# A nanobody against Galdieria replication factor A protein 3

The target is replication factor A protein 3 from Galdieria, a subunit of the complex that coats single-stranded DNA. The site combines its N-terminal segment with a loop and helix near its C-terminus.

Target sequence: MTTVSALPTEKAPFVNGSTIRQYVGKKVFIAGKVISLREGTLLVQTSDQQQLQIFGSRCTVGEGVPILCLVFVSPNGTATEIQTFPAGNNFDLNLYEEVSKFCNGPFASLF

Starting nanobody: DVQLVESGGGLVQPGGSLRLSCAASESSFSLYAMAWYRQGPGEQRELVAVIFAGGGAAYADSVKGRFTISRDNAKNMVYLLMSNLRPEDTAVYYCNRVGFRPWGQGTQVTVSS

Computed backbone of the complex, before any changes:
């Protein structure tokens, strides 16, 4: 876990790699597994098995570890880290993916 | 390390109502989207409803119009109001933070004539 705990007022929607581009200019939660971290650029495999670059990352967890990340969505299909939460062994990316699809179906206005 | 306790289940006739409660032991509860799941006899656990930290909600098609999820962040509580219950709603109901795996014992809802 980073030194910054979860922010109490974040109301960001839960997205996946396929839906994140719908939220350009907004804050979202996204979950994935760490692929690499190089010079502050975090590459994750998202819950729907796409790749996402996250810039400005202070993530300290190693490769293959599930994380939940609050990001700002950029126009070019990338994101900037606001906060990363190491999710650990109790976080299941398949459960997360089910929720992300549930919340981003035909009624996207719920976001 | 968060403990979640489900309660409010019971035996009810078709068409009846119940309100389930989910009590969280941790004050950071208000930061998370919360979900209700259910698992019927011989079935896999399925997502029923989600409530976001900001109060918006989403529902499975099978329960829309009958179930209402709500939260009281001051009390660290999530509720599931179930109306017009049907035998197929019979299940153990679980609450949890979205994406997290350790499940509580749940609360049994049985809808039977």
């Amino acid at each position: 876990m980073t030194t910054v705990s979860a922010l109490p007022t974040e109301k960001a929607p839960f997205v996946n790699g396929s839906t994140i581009r719908q939220y350009v200019g907004k804050k979202v939660f996204i979950a994935g597994k760490v692929i690499s971290l190089r010079e502050g650029t975090l590459l994750v495999q998202t819950s729907d098995q796409q790749q996402l670059q996250i810039f400005g990352s202070r993530c300290t967890v190693g490769e293959g570890v599930p994380i939940l990340c609050l990001v700002f969505v950029s126009p070019n299909g990338t994101a900037t880290e606001i906060q990363t939460f190491p999710a650990g062994n109790n976080f299941d990316l398949n459960l997360y993916e089910e929720v992300s699809k549930f919340c981003n179906g035909p009624f996207a206005s719920l976001f | 390390d968060v403990q979640l306790v489900e309660s409010g289940g019971g035996l009810v006739q078709p068409g009846g109502s119940l309100r389930l409660s989910c009590a969280a032991s941790e004050s950071s509860f208000s930061l998370y989207a919360m979900a209700w799941y259910r698992q019927g006899p011989g079935e896999q656990r399925e997502l029923v409803a989600v409530i976001f930290a900001g109060g918006g909600a989403a529902y499975a098609d099978s329960v829309k119009g009958r179930f209402t999820i709500s939260r009281d962040n001051a009390k660290n509580m999530v509720y599931l109001l179930m109306s017009n219950l049907r035998p197929e709603d019979t299940a153990v109901y679980y609450c949890n933070r979205v994406g997290f795996r350790p499940w509580g014992q749940g609360t049994q809802v049985t809808v039977s004539s």

All structures and binding outcomes here are computed predictions, with no measurements behind them. Numbering is sequential along each chain. Every mutation is in the nanobody, and each mutant is built on, and compared with, the best design so far.

## The CDR loops along the site

Leu31Tyr, Tyr59Glu and Phe100Ile together rank worse than the start. Originally, Leu31 in CDR1 lies against target Leu7 and Pro8, Tyr59 in CDR2 grazes target Phe102, and Phe100 in CDR3 rests on target Asn90 and Phe91. The mutant has no reliable pose, so its contacts cannot explain the drop.

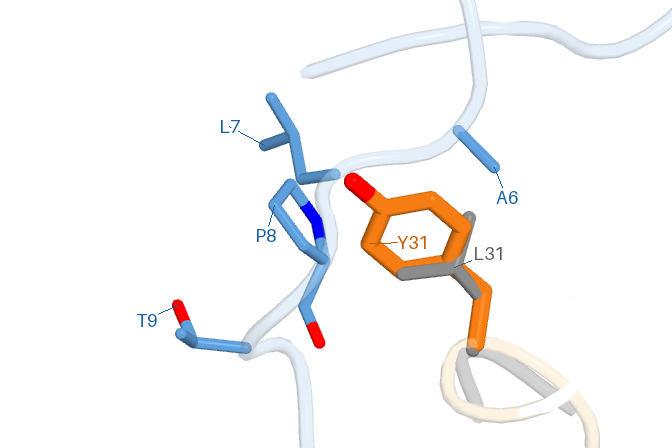
Leu31Tyr, overlaid on the earlier pose near target Leu7 and Pro8, with the old side chain gray, the new one orange and target residues blue. Throughout, dashed lines are the polar contacts of just the one model drawn; the text follows the consensus of the predictions, so the two can differ.

Leu31Ala, Val50Ile and Phe100Leu are predicted to impair binding severely. Positions 31 and 100 shrink, while CDR2 position 50, which meets target Phe102 and Cys103, grows. All remain hydrophobic, yet no convincing complex emerges, suggesting that shape also matters.

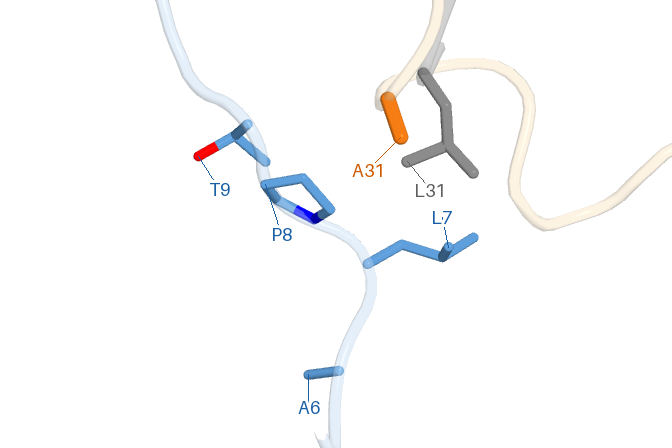
Leu31Ala beside target Leu7 and Pro8.

With Ala58Leu, Phe100Pro and Pro102Leu, the modelled interaction gets much weaker. Ala58 in CDR2 sits against target Phe102, and Pro102 in CDR3 only brushes target Asn90. Crowding at 58 or a reshaped CDR3 backbone could be responsible, but the new pose is too uncertain to tell.

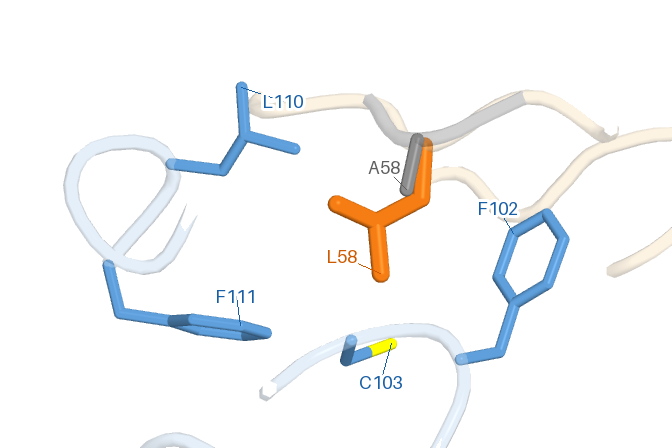
Ala58Leu, overlaid on the earlier pose near target Phe102 and Cys103.

The combination of Leu31Val, Val98Ile and Phe100Ala ranks far worse. Val98 in CDR3 normally contacts target Phe14 and Val99. The mutant adds bulk there and trims the other positions, and the model cannot place it reliably.

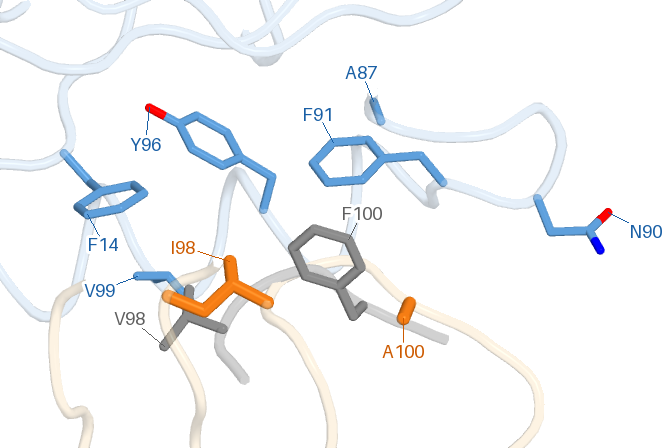
Val98Ile and Phe100Ala with target Phe14, Asn90, Phe91 and Val99.

Gly54Ile, Ala57Phe and Arg101Lys underperform in silico. The original CDR2 residues skim target Lys11 and Leu110, respectively. Arg101 in CDR3 forms a salt bridge with target Asp92 and hydrogen bonds to the backbone of target Asn89 and Asn90. Lysine keeps the charge, but without a dependable pose its effect cannot be separated from the added CDR2 bulk.

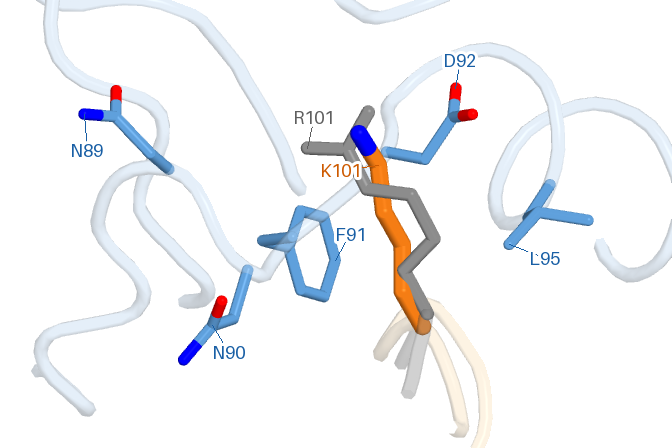
Arg101Lys beside target Asn89, Asn90 and Asp92.

Leu31Phe, Tyr32Asn and Tyr59Glu leave the ranking essentially unchanged. Position 31 trades target Leu7 and Pro8 for target Phe85, possibly an even exchange of hydrophobic contacts. Position 32 has no lasting contact either way, and Glu59 grazes target Phe102 as tyrosine did.

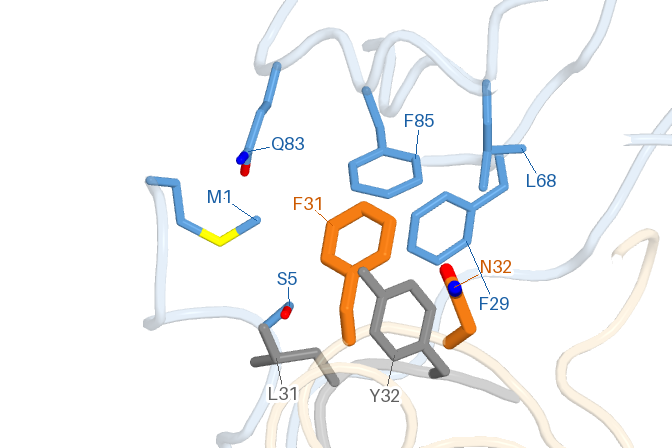
Leu31Phe and Tyr32Asn near target Phe29, Leu68 and Phe85, with the old binder overlaid on the new pose.

Gly99Asn alone sharply weakens the predicted binding. Gly99 in CDR3 makes a backbone-to-backbone hydrogen bond with target Asp92, and the mutant finds no trustworthy pose. Asparagine may be too large or too polar for this spot.

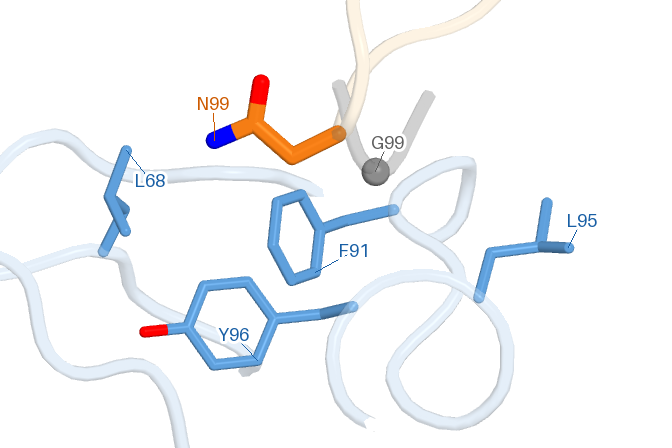
Gly99Asn among target Phe91, Leu95 and Tyr96.

## CDR2 and CDR3 around target Phe14, Asn90 and Phe102

Phe52Arg, Ala53Phe and Ala58Ser, all in CDR2, outperform the start in silico and are carried forward. Position 52 leaves target Cys103 and Phe111 for target Phe14, whose ring is a plausible partner for arginine's long side chain. Ser58 keeps target Phe102 and adds Cys103, while position 53 still makes no steady contact. No single mutation can be credited.

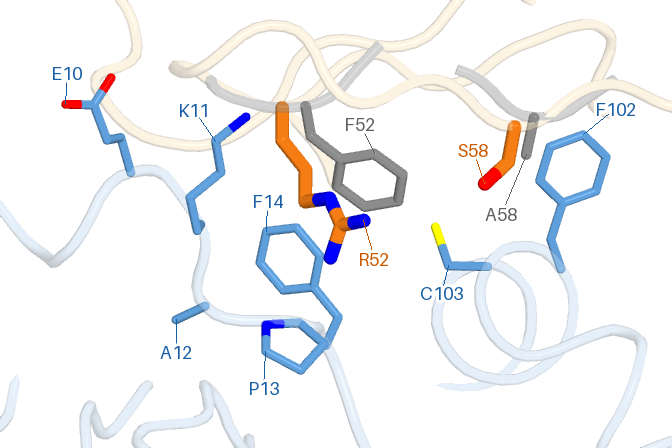
Phe52Arg and Ala58Ser with target Phe14, Phe102 and Cys103.

On this new background, Phe100Ser ranks worse. The ring lay against target Asn90 and Phe91, whereas serine only brushes target Asn90 and Leu95. The lost packing may account for the decline here.

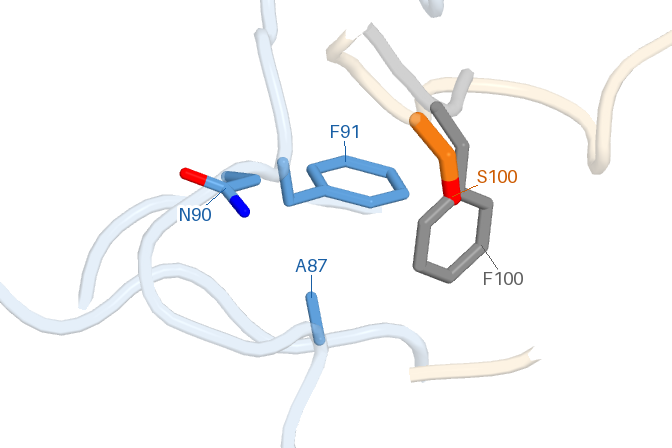
Phe100Ser near target Asn90 and Phe91.

Arg52Phe, Phe53Gly and Phe100Glu make the modelled interaction far weaker. Phe52 contacts target Phe14 and Phe29, Gly53 has no stable partner, and Glu100 still lies on target Asn90 and Phe91. However, the pose shifts, separating binder Leu47 from target Glu98 and binder Val50 from target Cys103. The cost may lie in this looser fit against the helix.

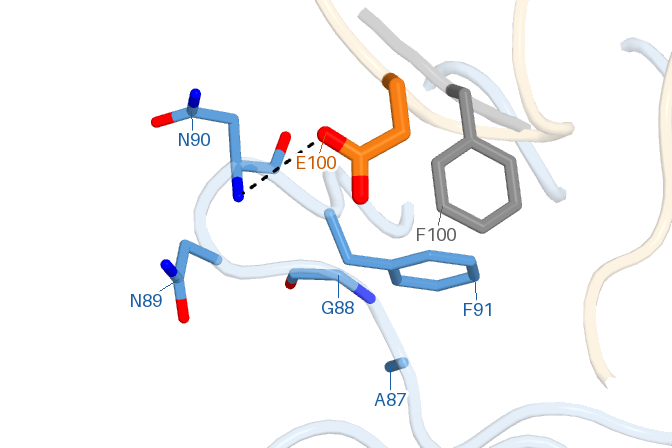
Phe100Glu beside target Asn90 and Phe91.

Val50Ala is predicted to impair binding. Valine spans Val99, Phe102 and Cys103 on the target helix, while alanine reaches only Phe102. Binder Val98 picks up target Tyr96, apparently too little to offset the lost hydrophobic contact.

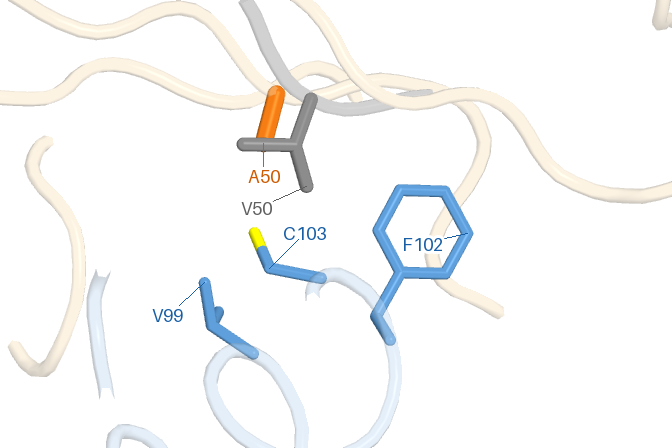
Val50Ala facing target Val99, Phe102 and Cys103.

The mutant carrying Val50Leu, Val98Tyr and Arg101Asn ranks far worse. It enlarges both valines that touch target Val99 and removes the charge that pairs with target Asp92. No credible pose results, leaving the cause open.

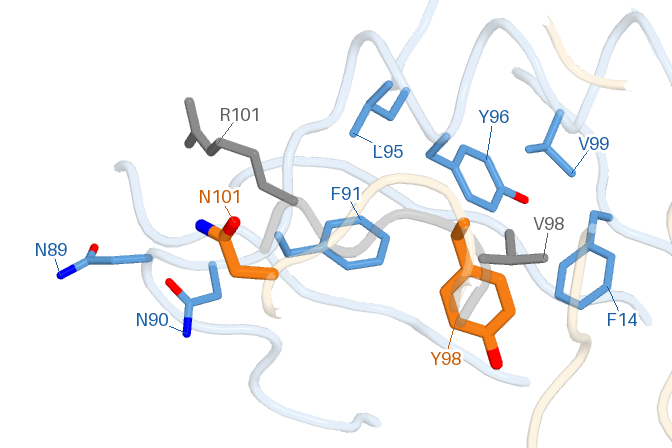
Arg101Asn and Val98Tyr, overlaid on the earlier pose near target Phe14, Asn89, Asn90 and Val99.

Arg101Val makes little difference in silico and is not kept. Valine gives up the salt bridge to target Asp92 and the hydrogen bond to target Asn89, and binder Leu47 loses target Glu98. Valine does retain the backbone hydrogen bond with target Asn90 and nestles against that residue. The salt bridge therefore seems dispensable here.

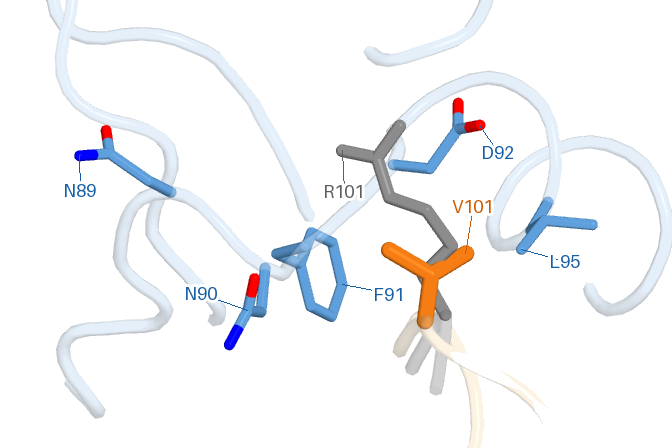
Arg101Val beside target Asn89, Asn90 and Asp92.

With Val98Phe, the modelled interaction gets weaker. The ring adds target Phe14, Leu68 and Tyr96 to valine's contact with target Val99. Binder Phe29 also gains target Leu68 and Phe85, while binder Pro102 loses target Asn90. The ring may push CDR3 out of place, though the contacts give no clear explanation.

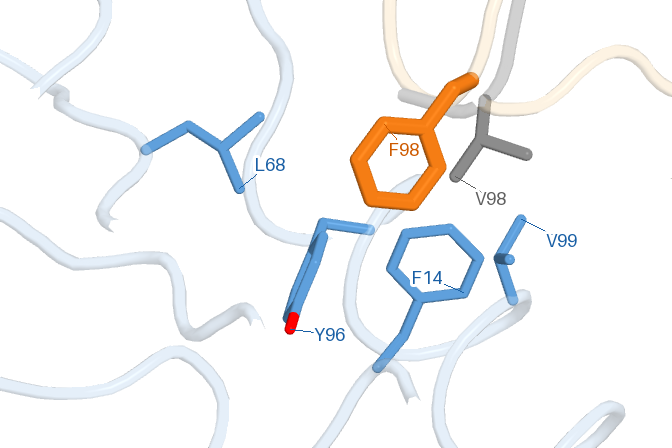
Val98Phe among target Phe14, Leu68, Tyr96 and Val99.

## The target's N-terminal loop and the Asn90–Tyr96 stretch

Gly56Val, Phe100Ser and Pro102Ser are predicted to improve binding, giving a new best design so far. Val56 in CDR2 reaches target Lys11, where glycine had no steady contact. Ser100 only grazes target Asn90 and Leu95, but Ser102 hydrogen bonds to Asn90, which proline merely lay against. Binder Arg52 gains target Pro13, binder Phe53 gains target Phe29, and binder Arg97 bonds to the backbone of target Ala87. Since Phe100Ser alone ranks worse, the benefit presumably comes from the other mutations or from the combination.

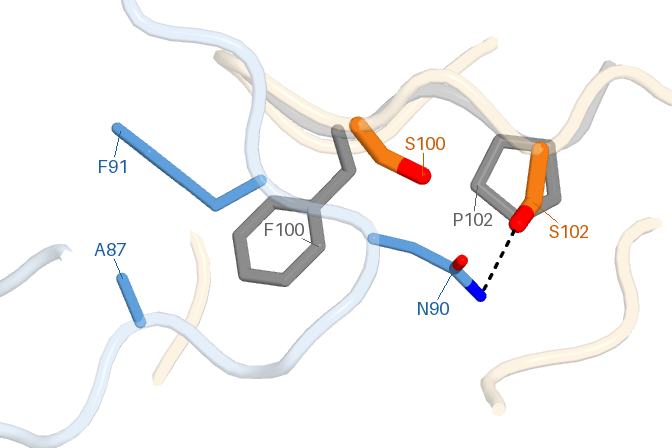
Phe100Ser and Pro102Ser near target Ala87, Asn90 and Phe91.

Ala33Tyr, in CDR1, underperforms in silico. Tyrosine keeps alanine's contact with target Phe14, adds target Pro13 and hydrogen bonds to the backbone of target Ala12 and Phe14. Binder Val98 also gains target Tyr96. Yet binder Arg52, Val56 and Arg97 lose target Phe14, Lys11 and Ala87, respectively, so the larger residue seems to gain contacts at the expense of others.

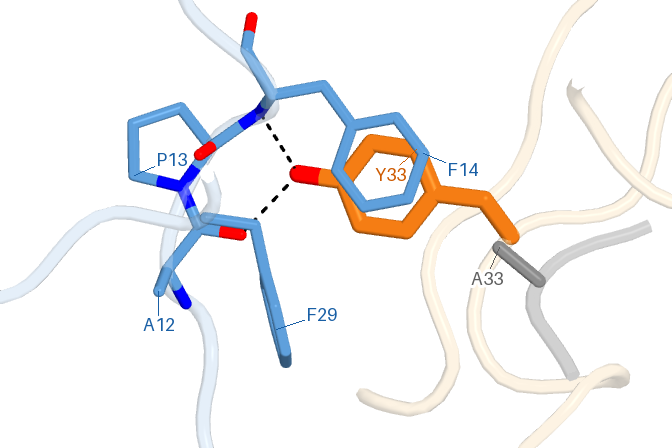
Ala33Tyr beside target Ala12, Pro13 and Phe14.

Gly99Ala ranks better and is kept. The backbone hydrogen bond to target Asp92 survives, and the new methyl group tucks against target Phe91, Leu95 and Tyr96. Binder Gly54 also gains a backbone hydrogen bond with target Glu10. Together with the asparagine result, this suggests a small hydrophobic pocket that glycine leaves empty.

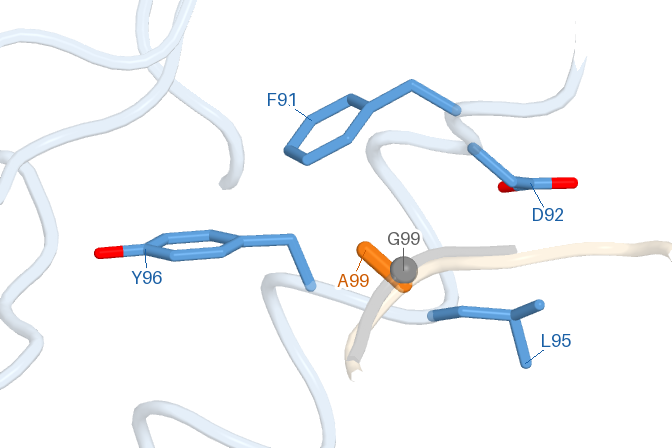
Gly99Ala among target Phe91, Asp92, Leu95 and Tyr96.

Ala99Gly, Ser100Glu and Ser102Pro weaken the modelled interaction. Gly99 keeps its backbone bond but vacates the pocket, Glu100 only skims the target, and Pro102 has less contact with target Asn90. Binder Arg52 loses target Lys11 and Cys103, and binder Arg101 loses its bond to target Asn89. New contacts of binder Phe53 with target Pro8 and Arg101 with target Leu95 apparently do not compensate. Undoing Gly99Ala probably contributes to the drop.

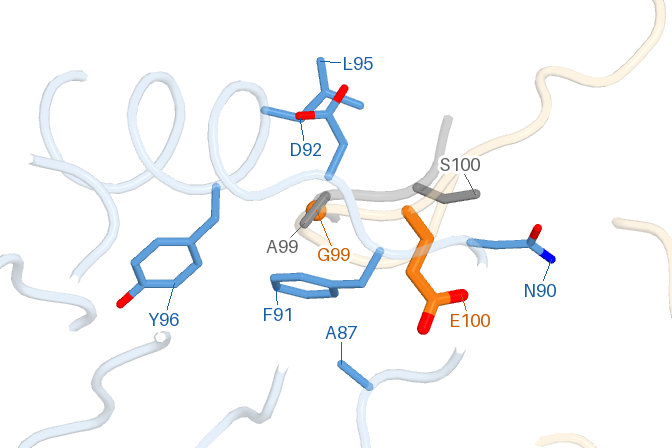
Ala99Gly and Ser100Glu near target Asn90, Phe91, Leu95 and Tyr96.

## The whole interface

The best design overall carries Phe52Arg, Ala53Phe, Gly56Val, Ala58Ser, Gly99Ala, Phe100Ser and Pro102Ser. It ranks far better than the start, and its interface is predicted with confidence.

Final nanobody: DVQLVESGGGLVQPGGSLRLSCAASESSFSLYAMAWYRQGPGEQRELVAVIRFGGVASYADSVKGRFTISRDNAKNMVYLLMSNLRPEDTAVYYCNRVASRSWGQGTQVTVSS

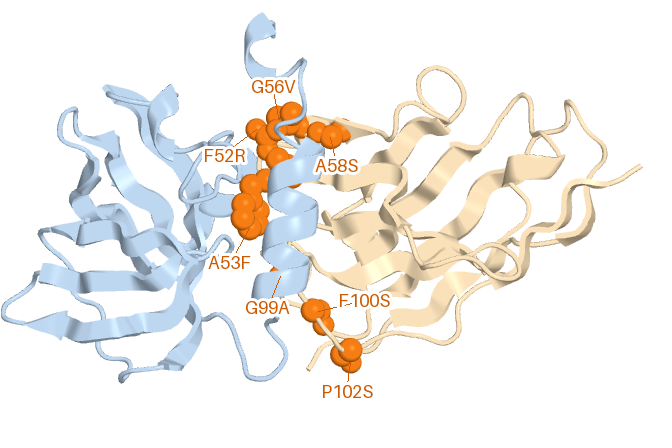
The final complex, with the target pale blue, the binder pale orange and side chains that differ from the start as orange spheres.

The predictions favor closely fitted hydrophobic side chains against the target helix. Binder Leu47, Val50 and Ala60, joined by Ser58, surround target Phe102, and binder Trp103 covers target Leu95. Valine is preferred to alanine at binder position 50 and to phenylalanine at 98. At 99, alanine suits the pocket formed by target Phe91, Leu95 and Tyr96.

Along the target's loops, the models favor backbone hydrogen bonds, from binder positions 99 and 101 to target Asp92 and Asn90, and from Gly54 to target Pro8 and Glu10. The charge at 101 appears optional. Around target Lys11 and Phe14, they favor a small residue at binder position 33, with Arg52, Phe53 and Val56 nearby. Those CDR2 residues, like Ser58 and Ser102, are supported only in combination.

The predictions argue against large aromatics at binder positions 33 and 98, asparagine at 99, and trimming Val50 or, on its own, Phe100. Extra contacts from a bigger side chain are no guarantee of a better rank when others are lost.